Substitutions in an antibody Fv modelled against a Halolamina DUF4160 protein

The target was a DUF4160 domain-containing protein from Halolamina, possibly a single domain of it.

Target sequence: MATKQSQSDSRVGEFSINTQLHGHADGPEHVHVEISPVDRQTHMAIVAAGVDGRYSFDFRYTNGTVDVQKAYAEGMREPIDELPNWMDCVRERVENEMGA

Starting Fv, numbered sequentially along each chain: VH: DVQLQESGPSLVKPSQTLSLTCSVTGDSITSGVWSWIRKFPGNRLEYMGYVDYEGNTYYNPSLKSRISITRDTSKNQYYLDLNSVTTEDTATYYCANRYQLYWGQGTLVTVSA VL: DIVLTQSPATLSVTPGNSVSLSCRASQSAVHFFHWYQQKSHESPRLLIKYALIRASGIPSRFSGSGSGTDFTLSINSVETEDFGMYFCQQEKDPPYTFGGGTKLEIK

All structures and binding effects here came from computation, and none was measured.

Binding after heavy-chain R98M and light-chain L52F was predicted to be reduced. Heavy-chain Arg98, in CDR-H3, had formed a salt bridge with target Glu74, despite lying near the like charge of target Arg54. Light-chain Leu52, in CDR-L2, had rested against target Val38 and Met44. The mutant could not be placed reliably on the target. Methionine cannot keep the salt bridge and phenylalanine needs more room than leucine, so either substitution could have been responsible.

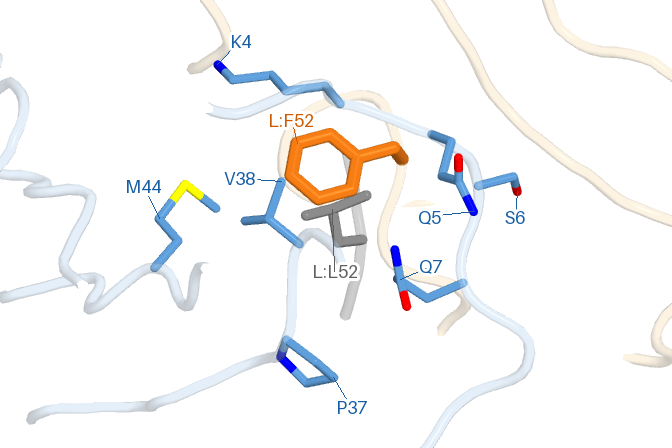
Light-chain L52F near target Pro37, Val38 and Met44, with the old side chain in gray, the new one in orange and target residues in blue. Dashes in these pictures mark polar contacts in a single prediction; a bond that most other predictions lack is treated as absent in the text.

With light-chain F32D/L52Y, the binder was predicted to grip the target worse. Light-chain Phe32, in CDR-L1, had lain against target Glu74, and aspartate would replace that ring with a short acid beside another acid. Tyrosine again put an aromatic ring at light-chain position 52. With no dependable pose and two substitutions at once, repulsion and crowding both remained conjectures.

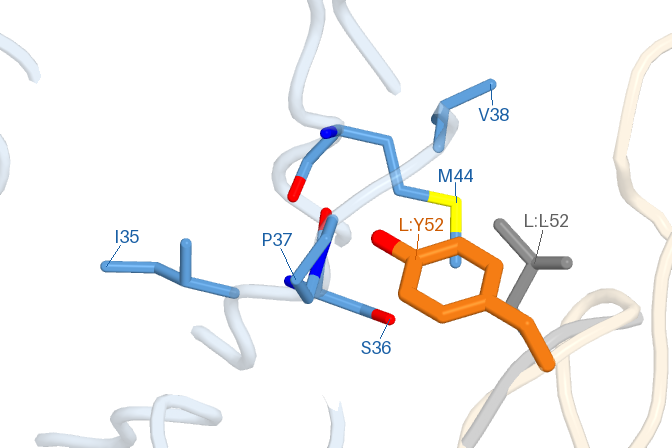
Light-chain L52Y, laid onto the earlier design's pose, near target Ser36, Pro37, Val38 and Met44.

Light-chain F32N likely made a far looser binder than the running best, which was still the starting design. The model did not settle on a binding mode, but this substitution stood alone and introduced no charge. That suggested the phenyl ring itself mattered, giving a broad surface against target Glu74 that a small amide could not supply.

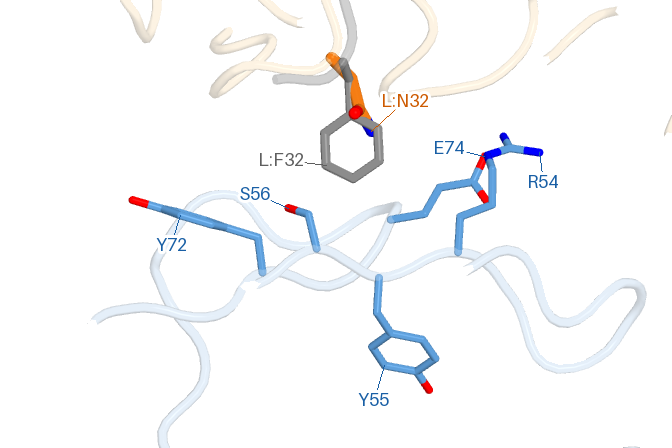
Light-chain F32N near target Arg54, Ser56, Tyr72 and Glu74.

The computed call for heavy-chain Y99F with light-chain Y50V was greatly weakened binding. Both tyrosines had leaned on target Arg54. Light-chain Tyr50, in CDR-L2, had also hydrogen-bonded to it and contacted target Ile46. Phenylalanine removed only a hydroxyl from CDR-H3, whereas valine removed both ring and hydroxyl from CDR-L2. The latter was the more drastic chemical change, but the pose was uncertain and neither was tried alone.

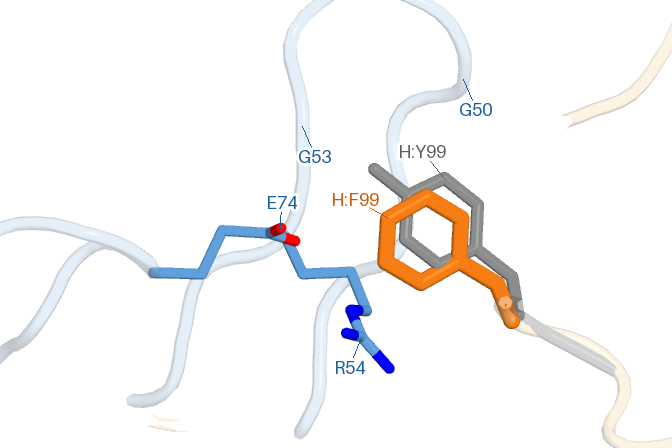
Heavy-chain Y99F, laid onto the earlier design's pose, near target Gly50, Gly53, Arg54 and Glu74.

For light-chain K92N/D93E, predicted binding was higher. These CDR-L3 residues faced the target loop from Gly75 to Arg77. Asn92 kept the main-chain hydrogen bond that Lys92 had made with target Gly75, and bonded to the backbone of Gly75 where the lysine had bonded to that of target Met76. Glu93 retained the salt bridge to target Arg77 with a longer side chain.

Elsewhere, light-chain Glu91 gained a backbone hydrogen bond to target Arg54, while light-chain His31 lost its bond to target Asp58 and light-chain Arg54 its salt bridge to target Asp9. Extra reach toward target Arg77, or one less positive charge near it, may have outweighed those losses. Both substitutions were carried forward.

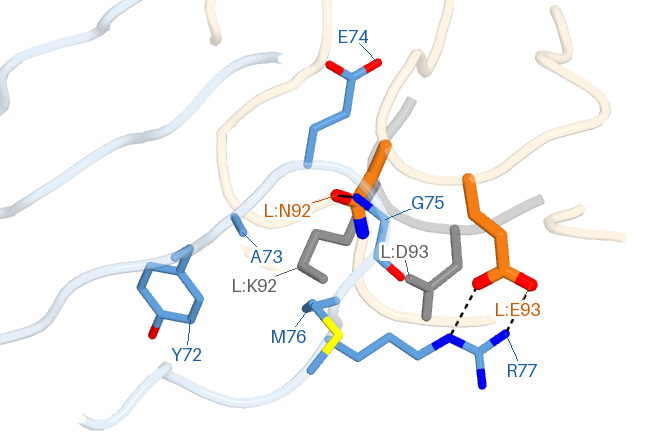
Light-chain K92N/D93E beside target Glu74, Gly75, Met76 and Arg77.

Binding after light-chain H31R/L52N was predicted to improve. In the running best, His31 of CDR-L1 had contacted only target Met44. Arginine kept that contact, extended along target Tyr72, hydrogen-bonded to target Ser56 and formed a salt bridge with target Asp58. Its long aliphatic stem and charged tip suited a patch where nonpolar and polar side chains lay together. Asn52 only grazed target Val38 and Met44, so the leucine's packing there appeared dispensable.

The pose shifted, with light-chain Ser28 gaining a hydrogen bond to the backbone of target Arg77 and CDR-H2 losing contact with target Val51. The arginine was the more obvious source of the gain, though this pair could not establish that. The mutant became the running best.

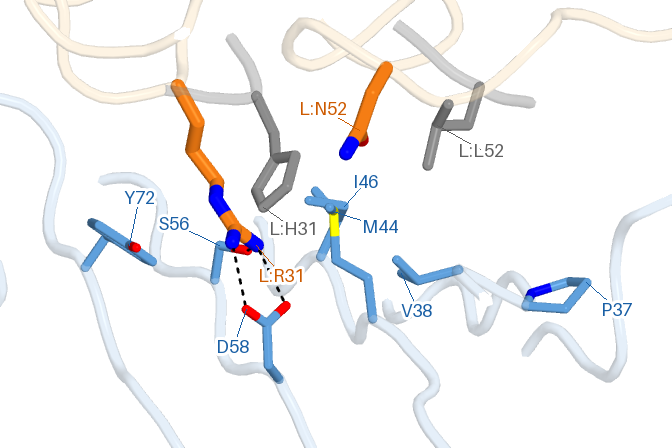
Light-chain H31R/L52N among target Val38, Met44, Ser56, Asp58 and Tyr72.

With light-chain S28P/R31M, the modelled grip on the target was worse. Proline still lay against target Arg77, but had neither a hydroxyl nor a backbone NH to offer, and the hydrogen bond made by Ser28 disappeared. Methionine kept the contact with target Tyr72 but gave up those with target Met44, Ser56 and Asp58. Light-chain Tyr96 also lost a hydrogen bond to target Glu74. Both substitutions exchanged polar interactions for packing alone, and either could have contributed.

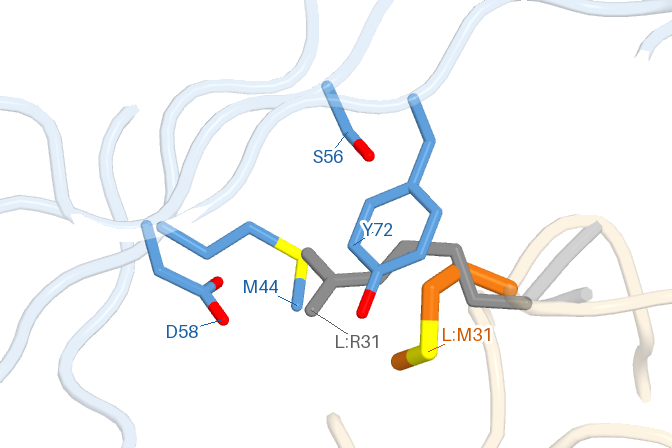
Light-chain R31M near target Met44, Ser56, Asp58 and Tyr72.

Light-chain A55T likely left the binder neither tighter nor looser than the running best. This CDR-L2 position made no lasting contact with the target as alanine or as threonine, so the added hydroxyl and methyl had no partner there. Light-chain Glu91 recovered a backbone hydrogen bond to target Arg54, lost in the earlier pose shift, without evident benefit. Alanine was retained.

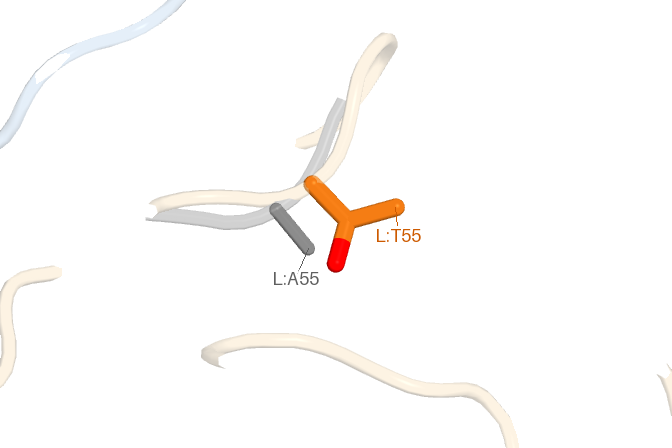
Light-chain A55T, with no target residue close enough to be drawn.

The computed call for light-chain F32E was weakened binding relative to the running best. By now Phe32 was nestled among target Arg54, Tyr72, Ala73 and Glu74. Glutamate formed a salt bridge with target Arg54 but lost the ring's packing, and new CDR-H2 contacts with target Gly50 and Val51 did not compensate. Together with the aspartate and asparagine mutants, this suggested that the site valued a large nonpolar surface above a polar group, even one that found a charged partner.

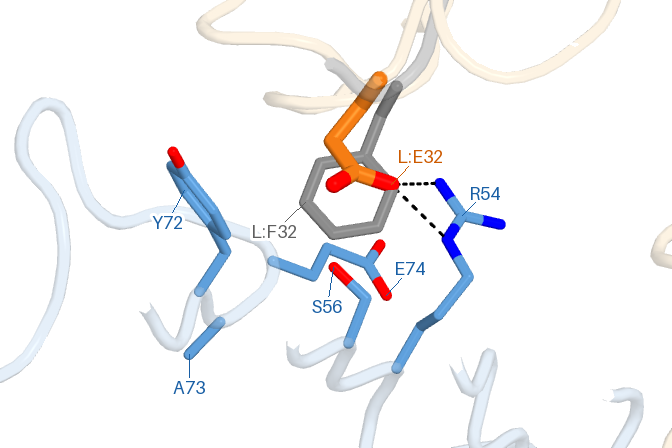
Light-chain F32E among target Arg54, Tyr72, Ala73 and Glu74.

For light-chain R31Y/E93D, predicted binding was much lower. Tyr31 contacted target Met44 and hydrogen-bonded to target Asp58, but could not form a salt bridge, and it lost target Ser56 and Tyr72. Asp93 still paired with target Arg77. The pose moved, and light-chain Ser28 came away from that arginine. Losing the positive charge at light-chain position 31 was a plausible cause, although the shorter acid may have shared in it.

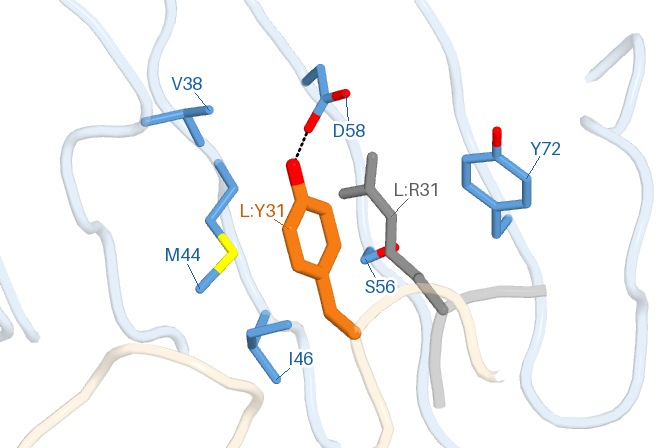
Light-chain R31Y near target Met44, Ser56, Asp58 and Tyr72.

Binding after heavy-chain Y53L was predicted to improve. In CDR-H2, leucine lay against target His30 and Gly50 just as tyrosine had, so its own contacts did not explain the gain. Around it, heavy-chain Asp52 and Glu54 came into contact with target Val51, and heavy-chain Tyr99 gained a hydrogen bond to the backbone of target Gly50. Heavy-chain Glu54 also moved away from the like charge of target Glu29, though light-chain Tyr96 lost its bond to target Glu74. The smaller side chain may have let the heavy chain seat more snugly. Leu53 was carried forward.

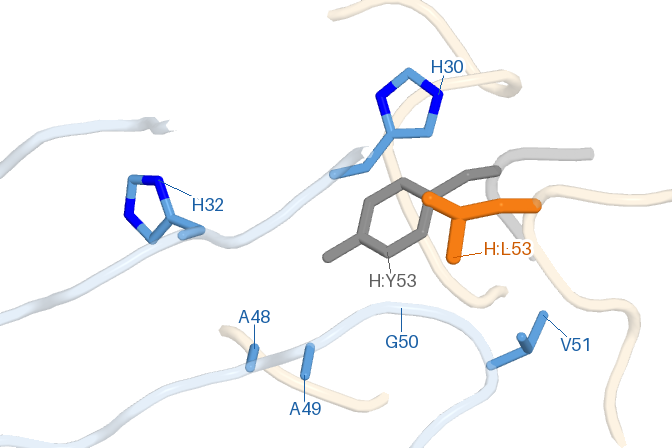
Heavy-chain Y53L near target His30, Gly50 and Val51.

With heavy-chain Q100P and light-chain E93D, the binder was predicted to grip far worse. Heavy-chain position 100 was peripheral, with glutamine brushing target His32 and proline brushing target Glu34. Light-chain Glu93 had both packed and paired with target Arg77, whereas aspartate now scarcely reached it. The pose shifted and CDR-H2 lost several contacts with target Gly50 and Val51.

Proline might have distorted CDR-H3, or the shorter acid might have loosened CDR-L3. Both mutants that restored light-chain Asp93 fared much worse, but each had a second substitution, and in the earlier one aspartate had kept its salt bridge.

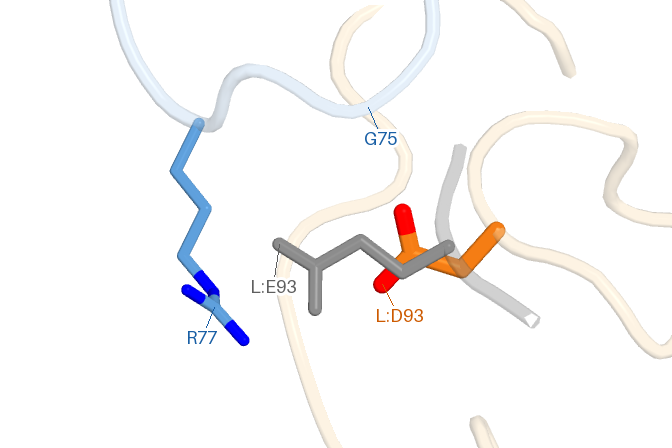
Light-chain E93D beside target Gly75 and Arg77.

Light-chain E91Y likely made a much looser binder than the running best. Glu91, in CDR-L3, had lain against target Arg54 and formed a salt bridge with it, and the mutant had no convincing pose. Aromatic rings already flanked that arginine, so tyrosine probably removed its charged partner while adding bulk to an occupied space.

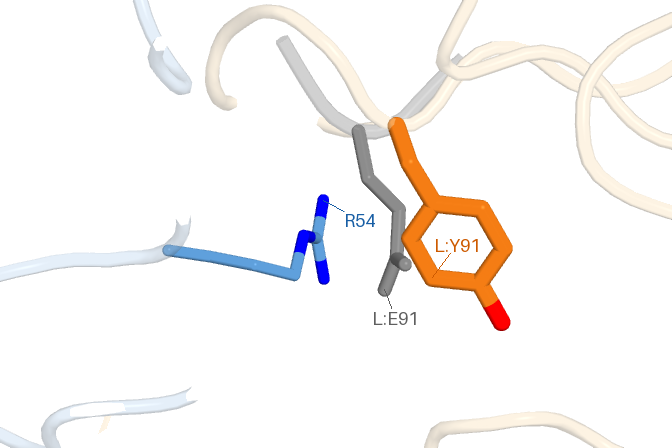
Light-chain E91Y beside target Arg54.

The computed call for light-chain Q27K/I53L was roughly unchanged binding. Lys27, in CDR-L1, still lay against target Arg77, but replaced the glutamine's hydrogen bond with a like-charge approach. Leu53, in CDR-L2, covered target Ser36 and Met44 as isoleucine had. The lysine looked unfavorable, yet the pair was tolerated. Perhaps its flexibility softened the repulsion, or the two effects offset each other. Neither substitution was kept.

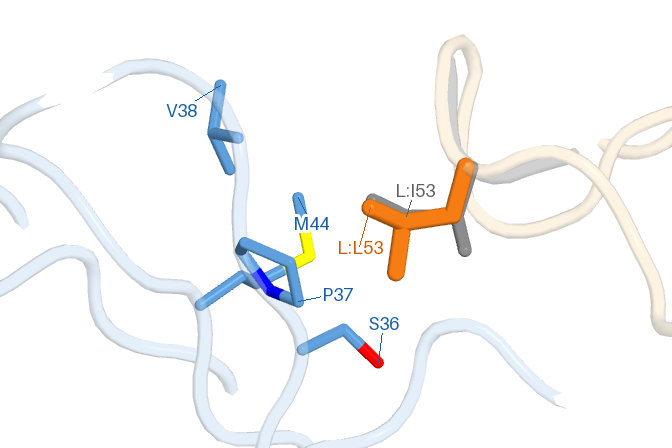
Light-chain I53L near target Ser36, Val38 and Met44.

For heavy-chain E54I with light-chain R31M, predicted binding was far lower. Heavy-chain Glu54 had rested on target Val51, in principle a reasonable neighbor for isoleucine. Methionine again removed the group that bonded to target Ser56 and Asp58. No trustworthy pose emerged, so the isoleucine's part was unknown. Every mutant that replaced light-chain Arg31 had fared worse, consistent with an important role for it, though always alongside another substitution.

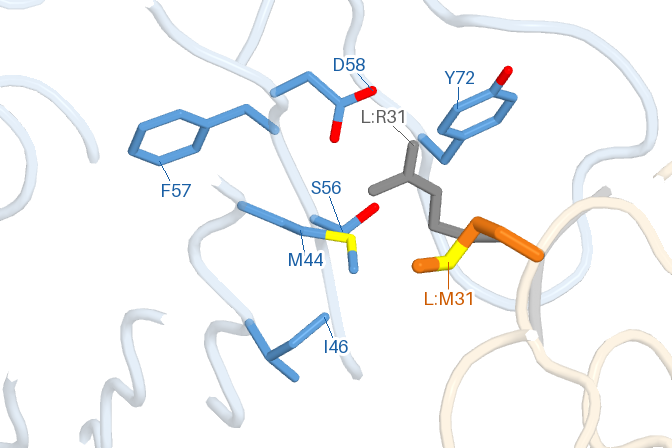
Light-chain R31M near target Met44, Ile46, Ser56, Asp58 and Tyr72.

The best design overall carried heavy-chain Y53L and light-chain H31R/L52N/K92N/D93E. It was predicted to bind far better than the starting Fv, with a confidently modelled interface.

Final Fv: VH: DVQLQESGPSLVKPSQTLSLTCSVTGDSITSGVWSWIRKFPGNRLEYMGYVDLEGNTYYNPSLKSRISITRDTSKNQYYLDLNSVTTEDTATYYCANRYQLYWGQGTLVTVSA VL: DIVLTQSPATLSVTPGNSVSLSCRASQSAVRFFHWYQQKSHESPRLLIKYANIRASGIPSRFSGSGSGTDFTLSINSVETEDFGMYFCQQENEPPYTFGGGTKLEIK

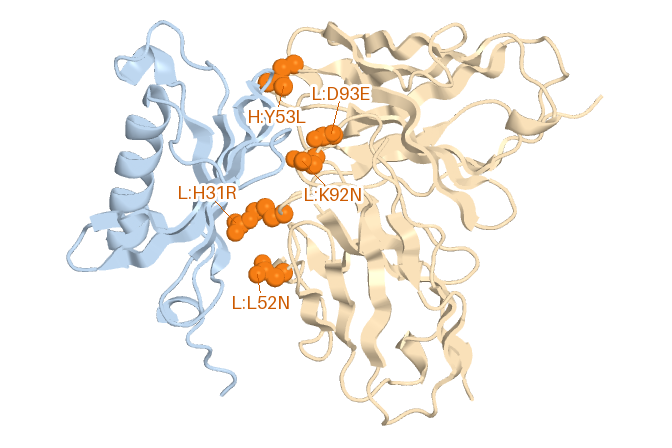
The final complex, with the target in pale blue, the binder in pale orange and side chains that differ from the start as orange spheres.

The predictions favored a binder that surrounded target Arg54 with an acid and aromatic rings. Single substitutions gave the clearest support for light-chain Glu91 and Phe32, while the case for light-chain Tyr50 and heavy-chain Tyr99 rested on their contacts and one combined mutant. They also favored a long, basic side chain at light-chain position 31, spanning target Met44, Tyr72, Ser56 and Asp58. Along the target loop from Gly75 to Arg77, the preferred combination was light-chain Asn92 and Glu93, with Ser28 bonding to the target backbone. Leucine did better than tyrosine at heavy-chain position 53, and the salt bridges from heavy-chain Arg98 to target Glu74 and light-chain Lys49 to target Glu34 were present in both the starting and final designs.

The predictions argued against polar or acidic replacements for light-chain Phe32 and against trading light-chain Glu91 for tyrosine. Less firmly, since the evidence came from paired substitutions, they disfavored uncharged residues at light-chain position 31, aromatics at light-chain 52, aspartate at light-chain 93, and proline at light-chain 28 or heavy-chain 100. The modest changes tried at light-chain positions 27, 53 and 55 were tolerated but brought no predicted gain.